# Reading a nanobody interface with acylphosphatase

The target is an acylphosphatase from Gamasina: MSRCFAKLWISALVVLSTTLWWNLDHLLDLDAMTLRACSFEVFGLVQGVFFRKYTQQEAVKLGVVGWIRNTARGTVEGEIQGPEDNYGDMKRWLETKGSPQSEIAKAIFSDERTIDKRDFESFDIRRTR

The starting binder is a nanobody (VHH) of 126 residues: EVQLQASGGGLVQAGGSLRLSCAASGRTFDLLLMAWFRQAPGKEREFVTAIRLIGGYASYTDSVKGRFTISRDNAKNTVYLEMNSLKPEDTAVYYCATVLAGTEVDLRSPSSWAYWGQGTQVTVSS

The site centres on target F43 to F50, a strand leading into a loop, where hydrophobic side chains lie among exposed backbone groups. Around it are target R52 in a helix, the A72 to G74 segment, loop residue Q101, and strand residues E103 and A105. The nanobody brings its CDR2 loop against the strands and its CDR3 loop against target G48 to F50 and Q101.

Numbering is sequential along each chain and follows no antibody scheme. All structures and binding effects here are computed, and none has been tested experimentally. Each step modifies the running best, initially the starting nanobody.

## Step 1: I54V + R108G

With I54V + R108G, predicted affinity is essentially unchanged. Valine at CDR2 position 54 rests against target R73 as isoleucine does, and CDR3 position 108 only grazes target Q101 with either residue. The starting nanobody remains the running best.

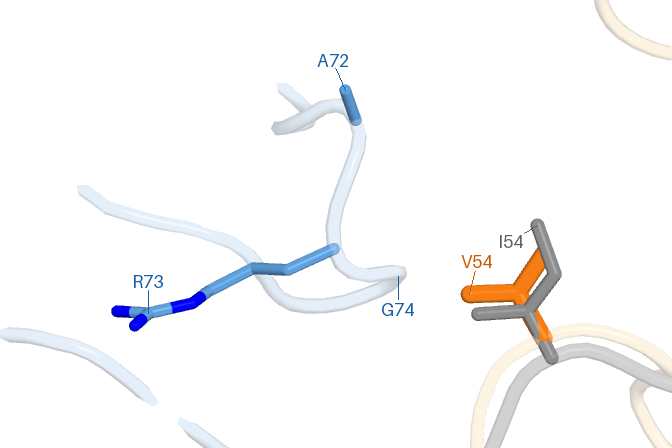
I54V beside target A72, R73 and G74, with the old side chain gray, the new one orange and target residues blue. Each close-up shows one of several predicted models, with close polar atoms joined by dashes; some don't hold up in repeat predictions, and the text doesn't count them.

## Step 2: I54P + R108K

I54P + R108K is predicted to improve binding and becomes the running best. Binder P54 gives up steady contact with target R73, while K108 stays peripheral. Elsewhere, L33 in CDR1 gains packing against target L45. Proline may favor a useful loop shape, but neither substitution is tested alone.

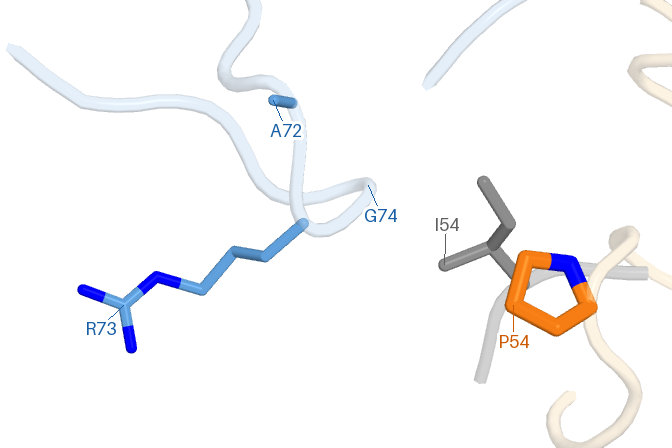
I54P with target A72, R73 and G74.

## Step 3: L33V + Y57K

After L33V + Y57K, predicted affinity falls sharply, and the pair is dropped. In the running best, binder L33 and Y57 both touch target L45, and Y57 also covers target G44 and A105. Shortening one and charging the other could disrupt this packing, but the variant cannot be placed reliably.

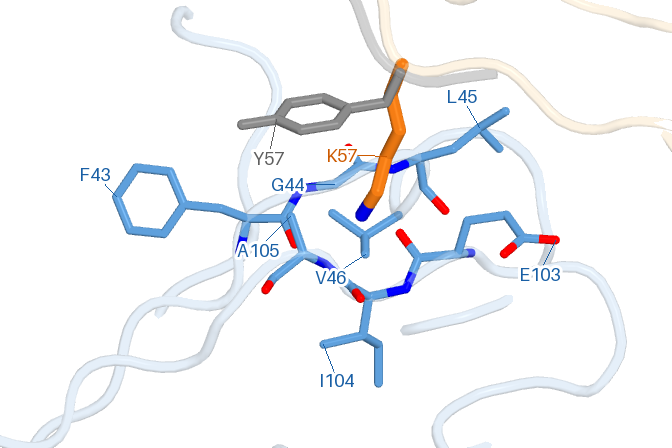
Y57K overlaid on the earlier pose, near target G44, L45 and A105.

## Step 4: Y57L + D106N

Y57L + D106N is predicted to impair binding severely and is discarded. Leucine removes the aromatic ring lying across target G44, L45 and A105, while asparagine neutralizes the CDR3 side chain that hydrogen-bonds to target Q101. The variant's placement is too uncertain to show which contacts survive.

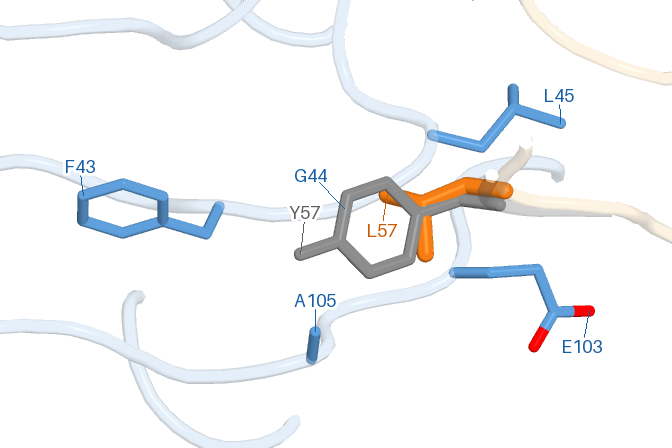
Y57L overlaid on the earlier pose, near target G44, L45 and A105.

## Step 5: R52N

With R52N in the binder's CDR2, predicted affinity rises sharply, giving a new running best. The arginine hydrogen-bonds to the backbone of target G44 and G74. Asparagine keeps the G44 bond and lies against target L45. Binder P54 now meets target R73 and G74, and binder L33 reaches target G48, suggesting that a shorter, neutral residue lets its neighbours settle closer.

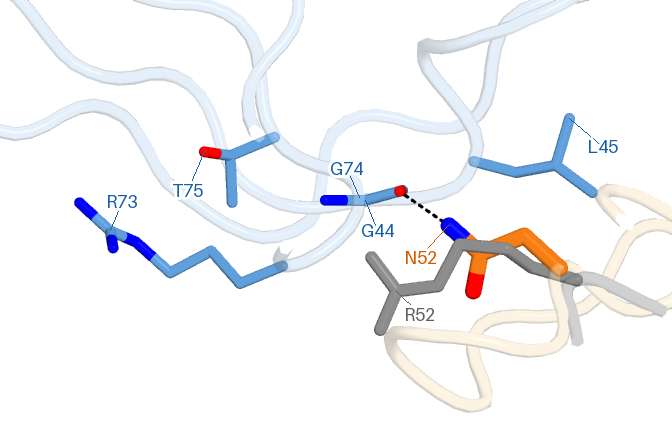
R52N among target G44, L45, R73 and G74.

## Step 6: S59T + E104I

S59T + E104I makes the modelled interface deteriorate markedly, so neither is kept. Binder T59 preserves the hydrogen bond to target E103. Binder I104 still contacts target G48 and F50, but loses glutamate's hydrogen bonds to the G48 to F50 backbone and its salt bridge with target R52. That missing carboxylate is the likelier cause, though binder L33 also leaves target G48.

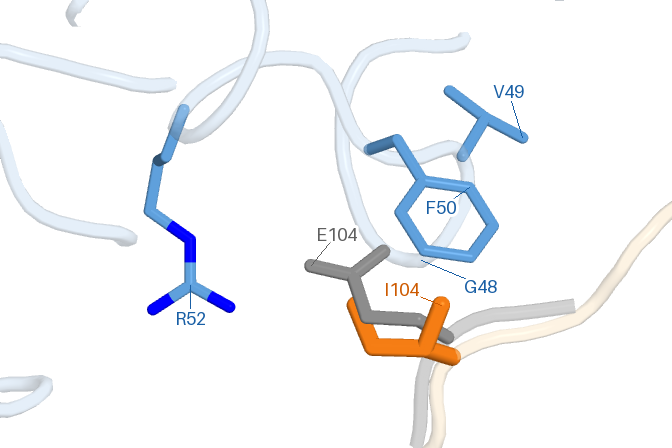
E104I facing target G48, V49, F50 and R52.

## Step 7: N52T + V105T

N52T + V105T leaves predicted affinity about level, and the running best stands. Binder T52 keeps contact with target L45 without the G44 hydrogen bond, and binder L33 loses target G48. Binder position 105 bonds to G48 backbone to backbone, which may explain why its side chain can change.

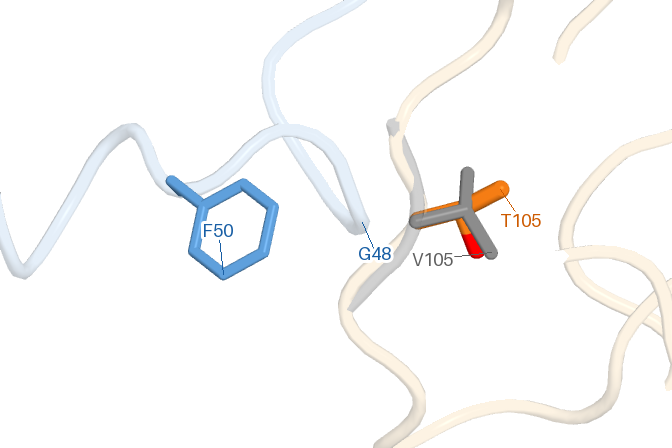
V105T next to target G48 and F50.

## Step 8: A58L + T103L + L107G

For A58L + T103L + L107G, predicted affinity decreases greatly, and the set is dropped. Binder positions 58 and 103 are marginal before and after. Binder L107, however, nestles against target V49 and Q101 and bonds to Q101 through its backbone, whereas glycine hardly reaches either. This loss probably outweighs new hydrogen bonds from binder N52 and Y57 to target G74 and E103, respectively.

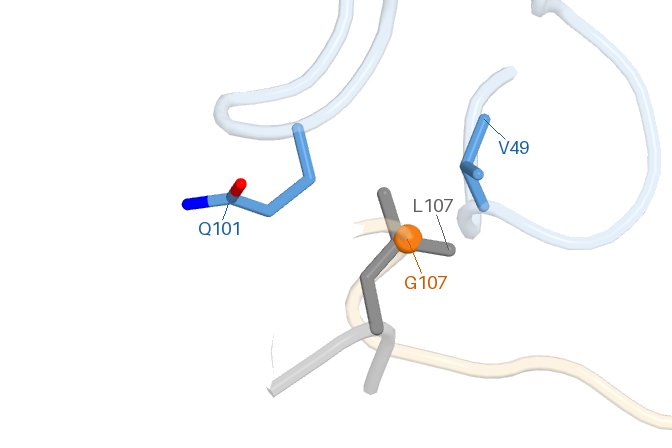
L107G with target V49 and Q101.

## Step 9: I51V + D106E

I51V + D106E is predicted to impair binding and is not retained. Binder position 51 loses only a glancing contact with target L45. Binder E106 keeps the hydrogen bond to target Q101 and adds packing against F50, so the contacts do not explain the decline.

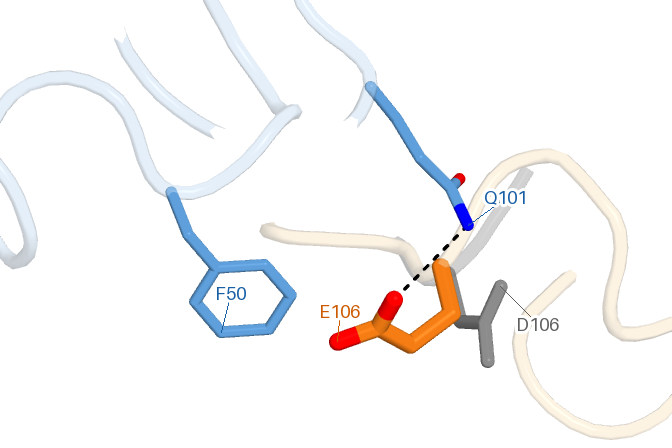
D106E near target F50 and Q101.

## Step 10: D106S

With D106S alone, predicted affinity falls, so aspartate stays. Serine loses the hydrogen bond to target Q101, plausibly because it is shorter and lacks the carboxylate. A new bond from binder N52 to the target G74 backbone apparently does not compensate.

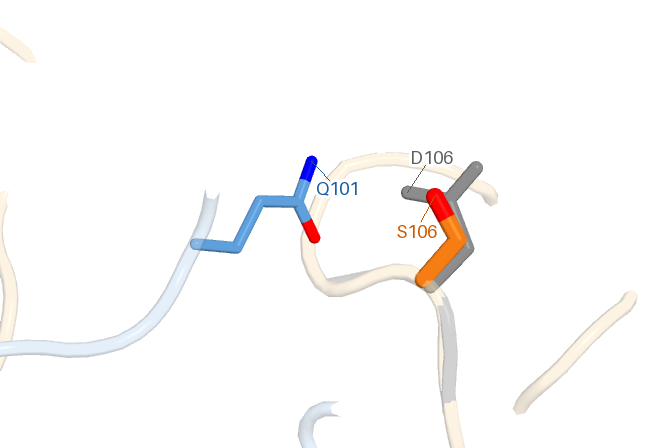
D106S beside target Q101.

## Step 11: L33R + S59D + D106Q

L33R + S59D + D106Q brings a large decrease in predicted affinity and is rejected. No dependable model of the complex emerges, so any explanation is tentative. Binder R33 would put a charge by hydrophobic target L45, D59 would face the like charge of target E103, and Q106 alters the partner of target Q101.

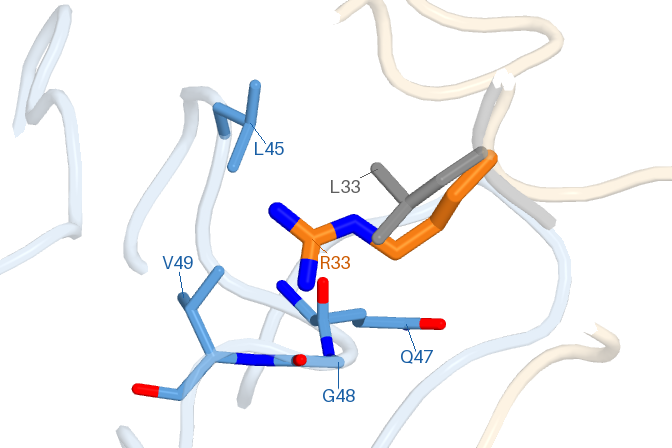
L33R overlaid on the earlier pose, near target L45, Q47, G48 and V49.

## Step 12: L33W + S59A

Under L33W + S59A, the modelled interface deteriorates greatly, and the running best holds. Binder W33 still touches target L45 and bonds to the Q47 backbone, but A59 has no hydroxyl for target E103. Binder N52 also loses its bond to target G44, and L107 its packing against target Q101, perhaps because the bulky tryptophan shifts the fit.

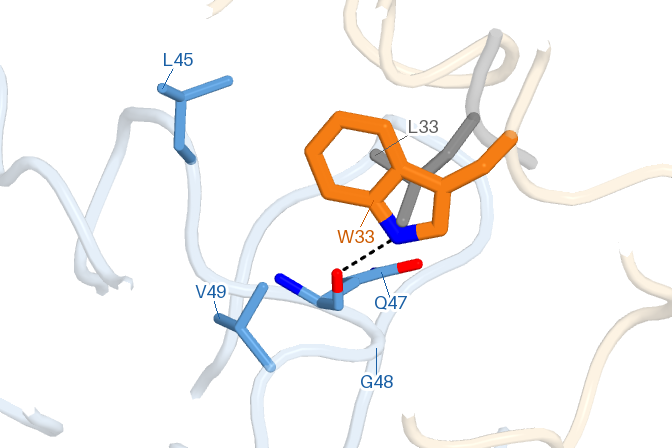
L33W with target L45, Q47, G48 and V49.

## Step 13: L32G + Y57W + L107G

With L32G + Y57W + L107G, predicted affinity decreases, and none is kept. Binder W57 spreads onto target F43, G74 and T75 but leaves A105. The glycines remove packing against target Q47, V49 and Q101, although binder G107 keeps its backbone bond. Binder L33, N52 and P54 lose contacts too, so a larger ring does not appear to offset the losses.

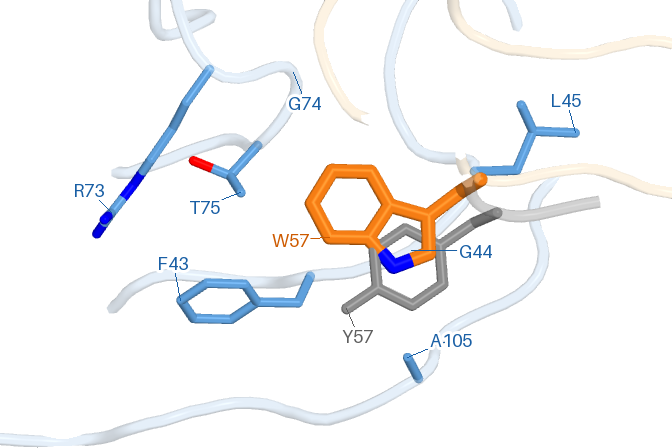
Y57W among target F43, G44, L45, G74, T75 and A105.

## Step 14: A50F + N52T + Y57T

A50F + N52T + Y57T is predicted to impair binding heavily and is set aside. Binder F50 and T52 lie against target L45, but T57 only skims the surface that tyrosine covers, and binder D106 loses its bond to target Q101. Since N52T is tolerated in step 7, the lost tyrosine or the added bulk at position 50 is the likelier cause.

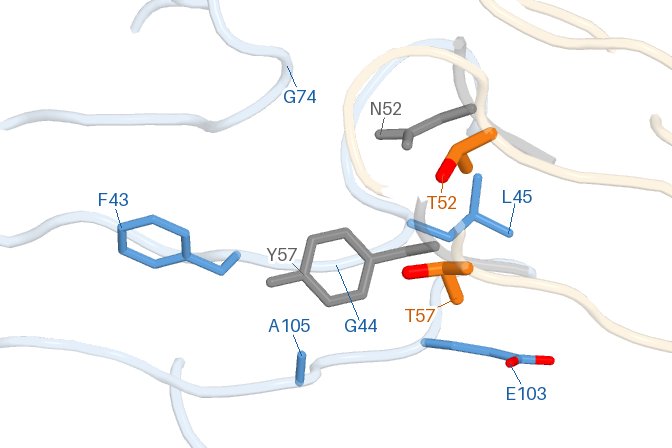
Y57T and N52T near target G44, L45, E103 and A105.

## Step 15: D106V + L107I

Following D106V + L107I, predicted affinity falls, leaving the running best in place. Binder V106 touches target Q101, but its side chain cannot hydrogen-bond. Binder I107 keeps its backbone bond and target V49 contact while shifting its packing from Q101 to L45. Lost contacts between binder N52 and target G44, and binder Y57 and target L45, may also contribute.

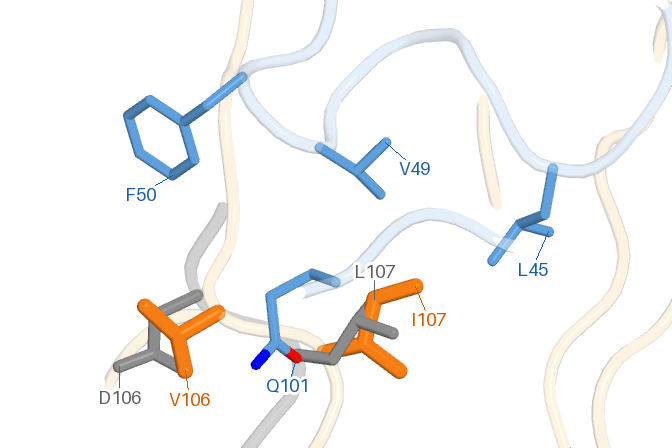
L107I and D106V with target L45, V49, F50 and Q101.

## Step 16: A101S

A101S makes no appreciable difference to predicted affinity and is not adopted at this step. Neither alanine nor serine at this CDR3 position has a persistent contact with the target.

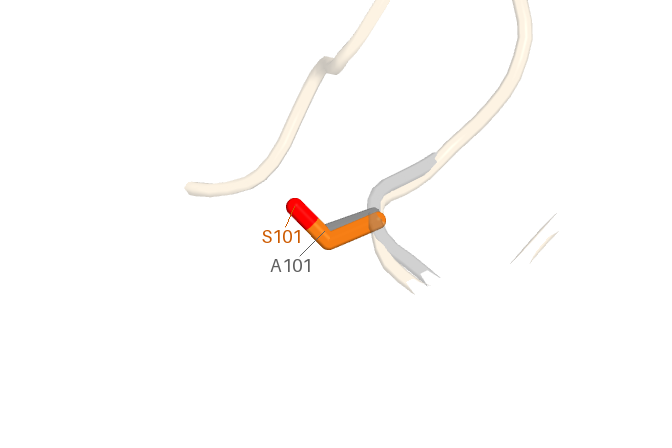
A101S, with no target residue close enough to draw.

## Step 17: N52L + A101S + E104D

With N52L + A101S + E104D, predicted affinity increases, and all three are carried forward. Binder L52 trades the target G44 hydrogen bond for broader packing across L45, Q47 and G74. Binder D104 loses the target G48 hydrogen bond but keeps those to V49 and F50, along with the salt bridge to target R52. Binder S101 remains away from the target and is neutral alone, so the gain probably comes from position 52, 104 or both.

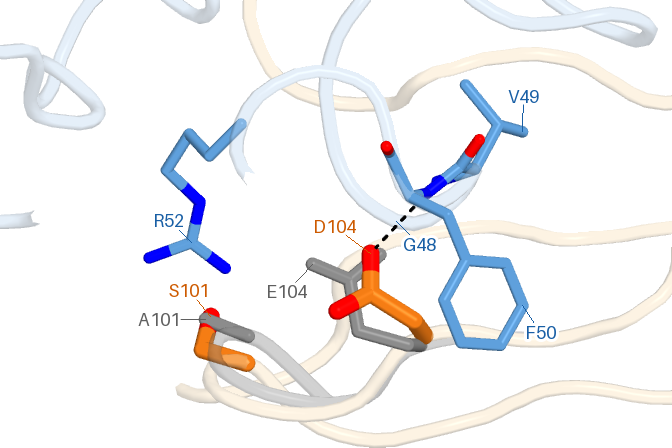
E104D and A101S, shown with target G48, V49, F50 and R52.

## What this target wants from a binder

The best design overall carries R52L + I54P + A101S + E104D + R108K. Its interface is modelled with confidence, and its predicted affinity is far above that of the start.

Its sequence is: EVQLQASGGGLVQAGGSLRLSCAASGRTFDLLLMAWFRQAPGKEREFVTAILLPGGYASYTDSVKGRFTISRDNAKNTVYLEMNSLKPEDTAVYYCATVLSGTDVDLKSPSSWAYWGQGTQVTVSS

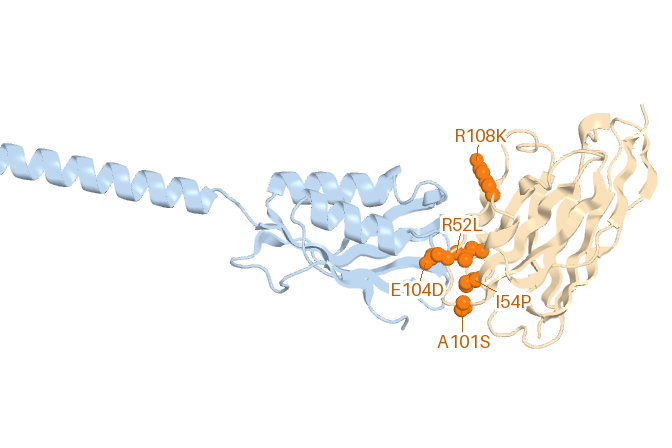
The final complex, with the target pale blue, the binder pale orange and side chains that differ from the start as orange spheres.

Around target L45, the predictions favor uncharged packing from binder L33, L52 and Y57. The clearest single lesson is to replace arginine at binder position 52 with a shorter, neutral side chain, which need not form a hydrogen bond. Alongside these, binder P54 fits against target R73 and G74, and a small hydroxyl side chain at 59 pairs with target E103.

In CDR3, the predictions favor a carboxylate at 104 for the target's loop backbone and R52, aspartate at 106 for target Q101, and leucine at 107 against target V49 and Q101. Binder position 105 contributes through its backbone, while 101 and 108 appear tolerant.

The models argue against serine at binder position 106. They also disfavor designs with a hydrophobic residue at 104, glycine at 107, arginine or tryptophan at 33, alanine or aspartate at 59, or any tested replacement of Y57, although these warnings rest on combined substitutions.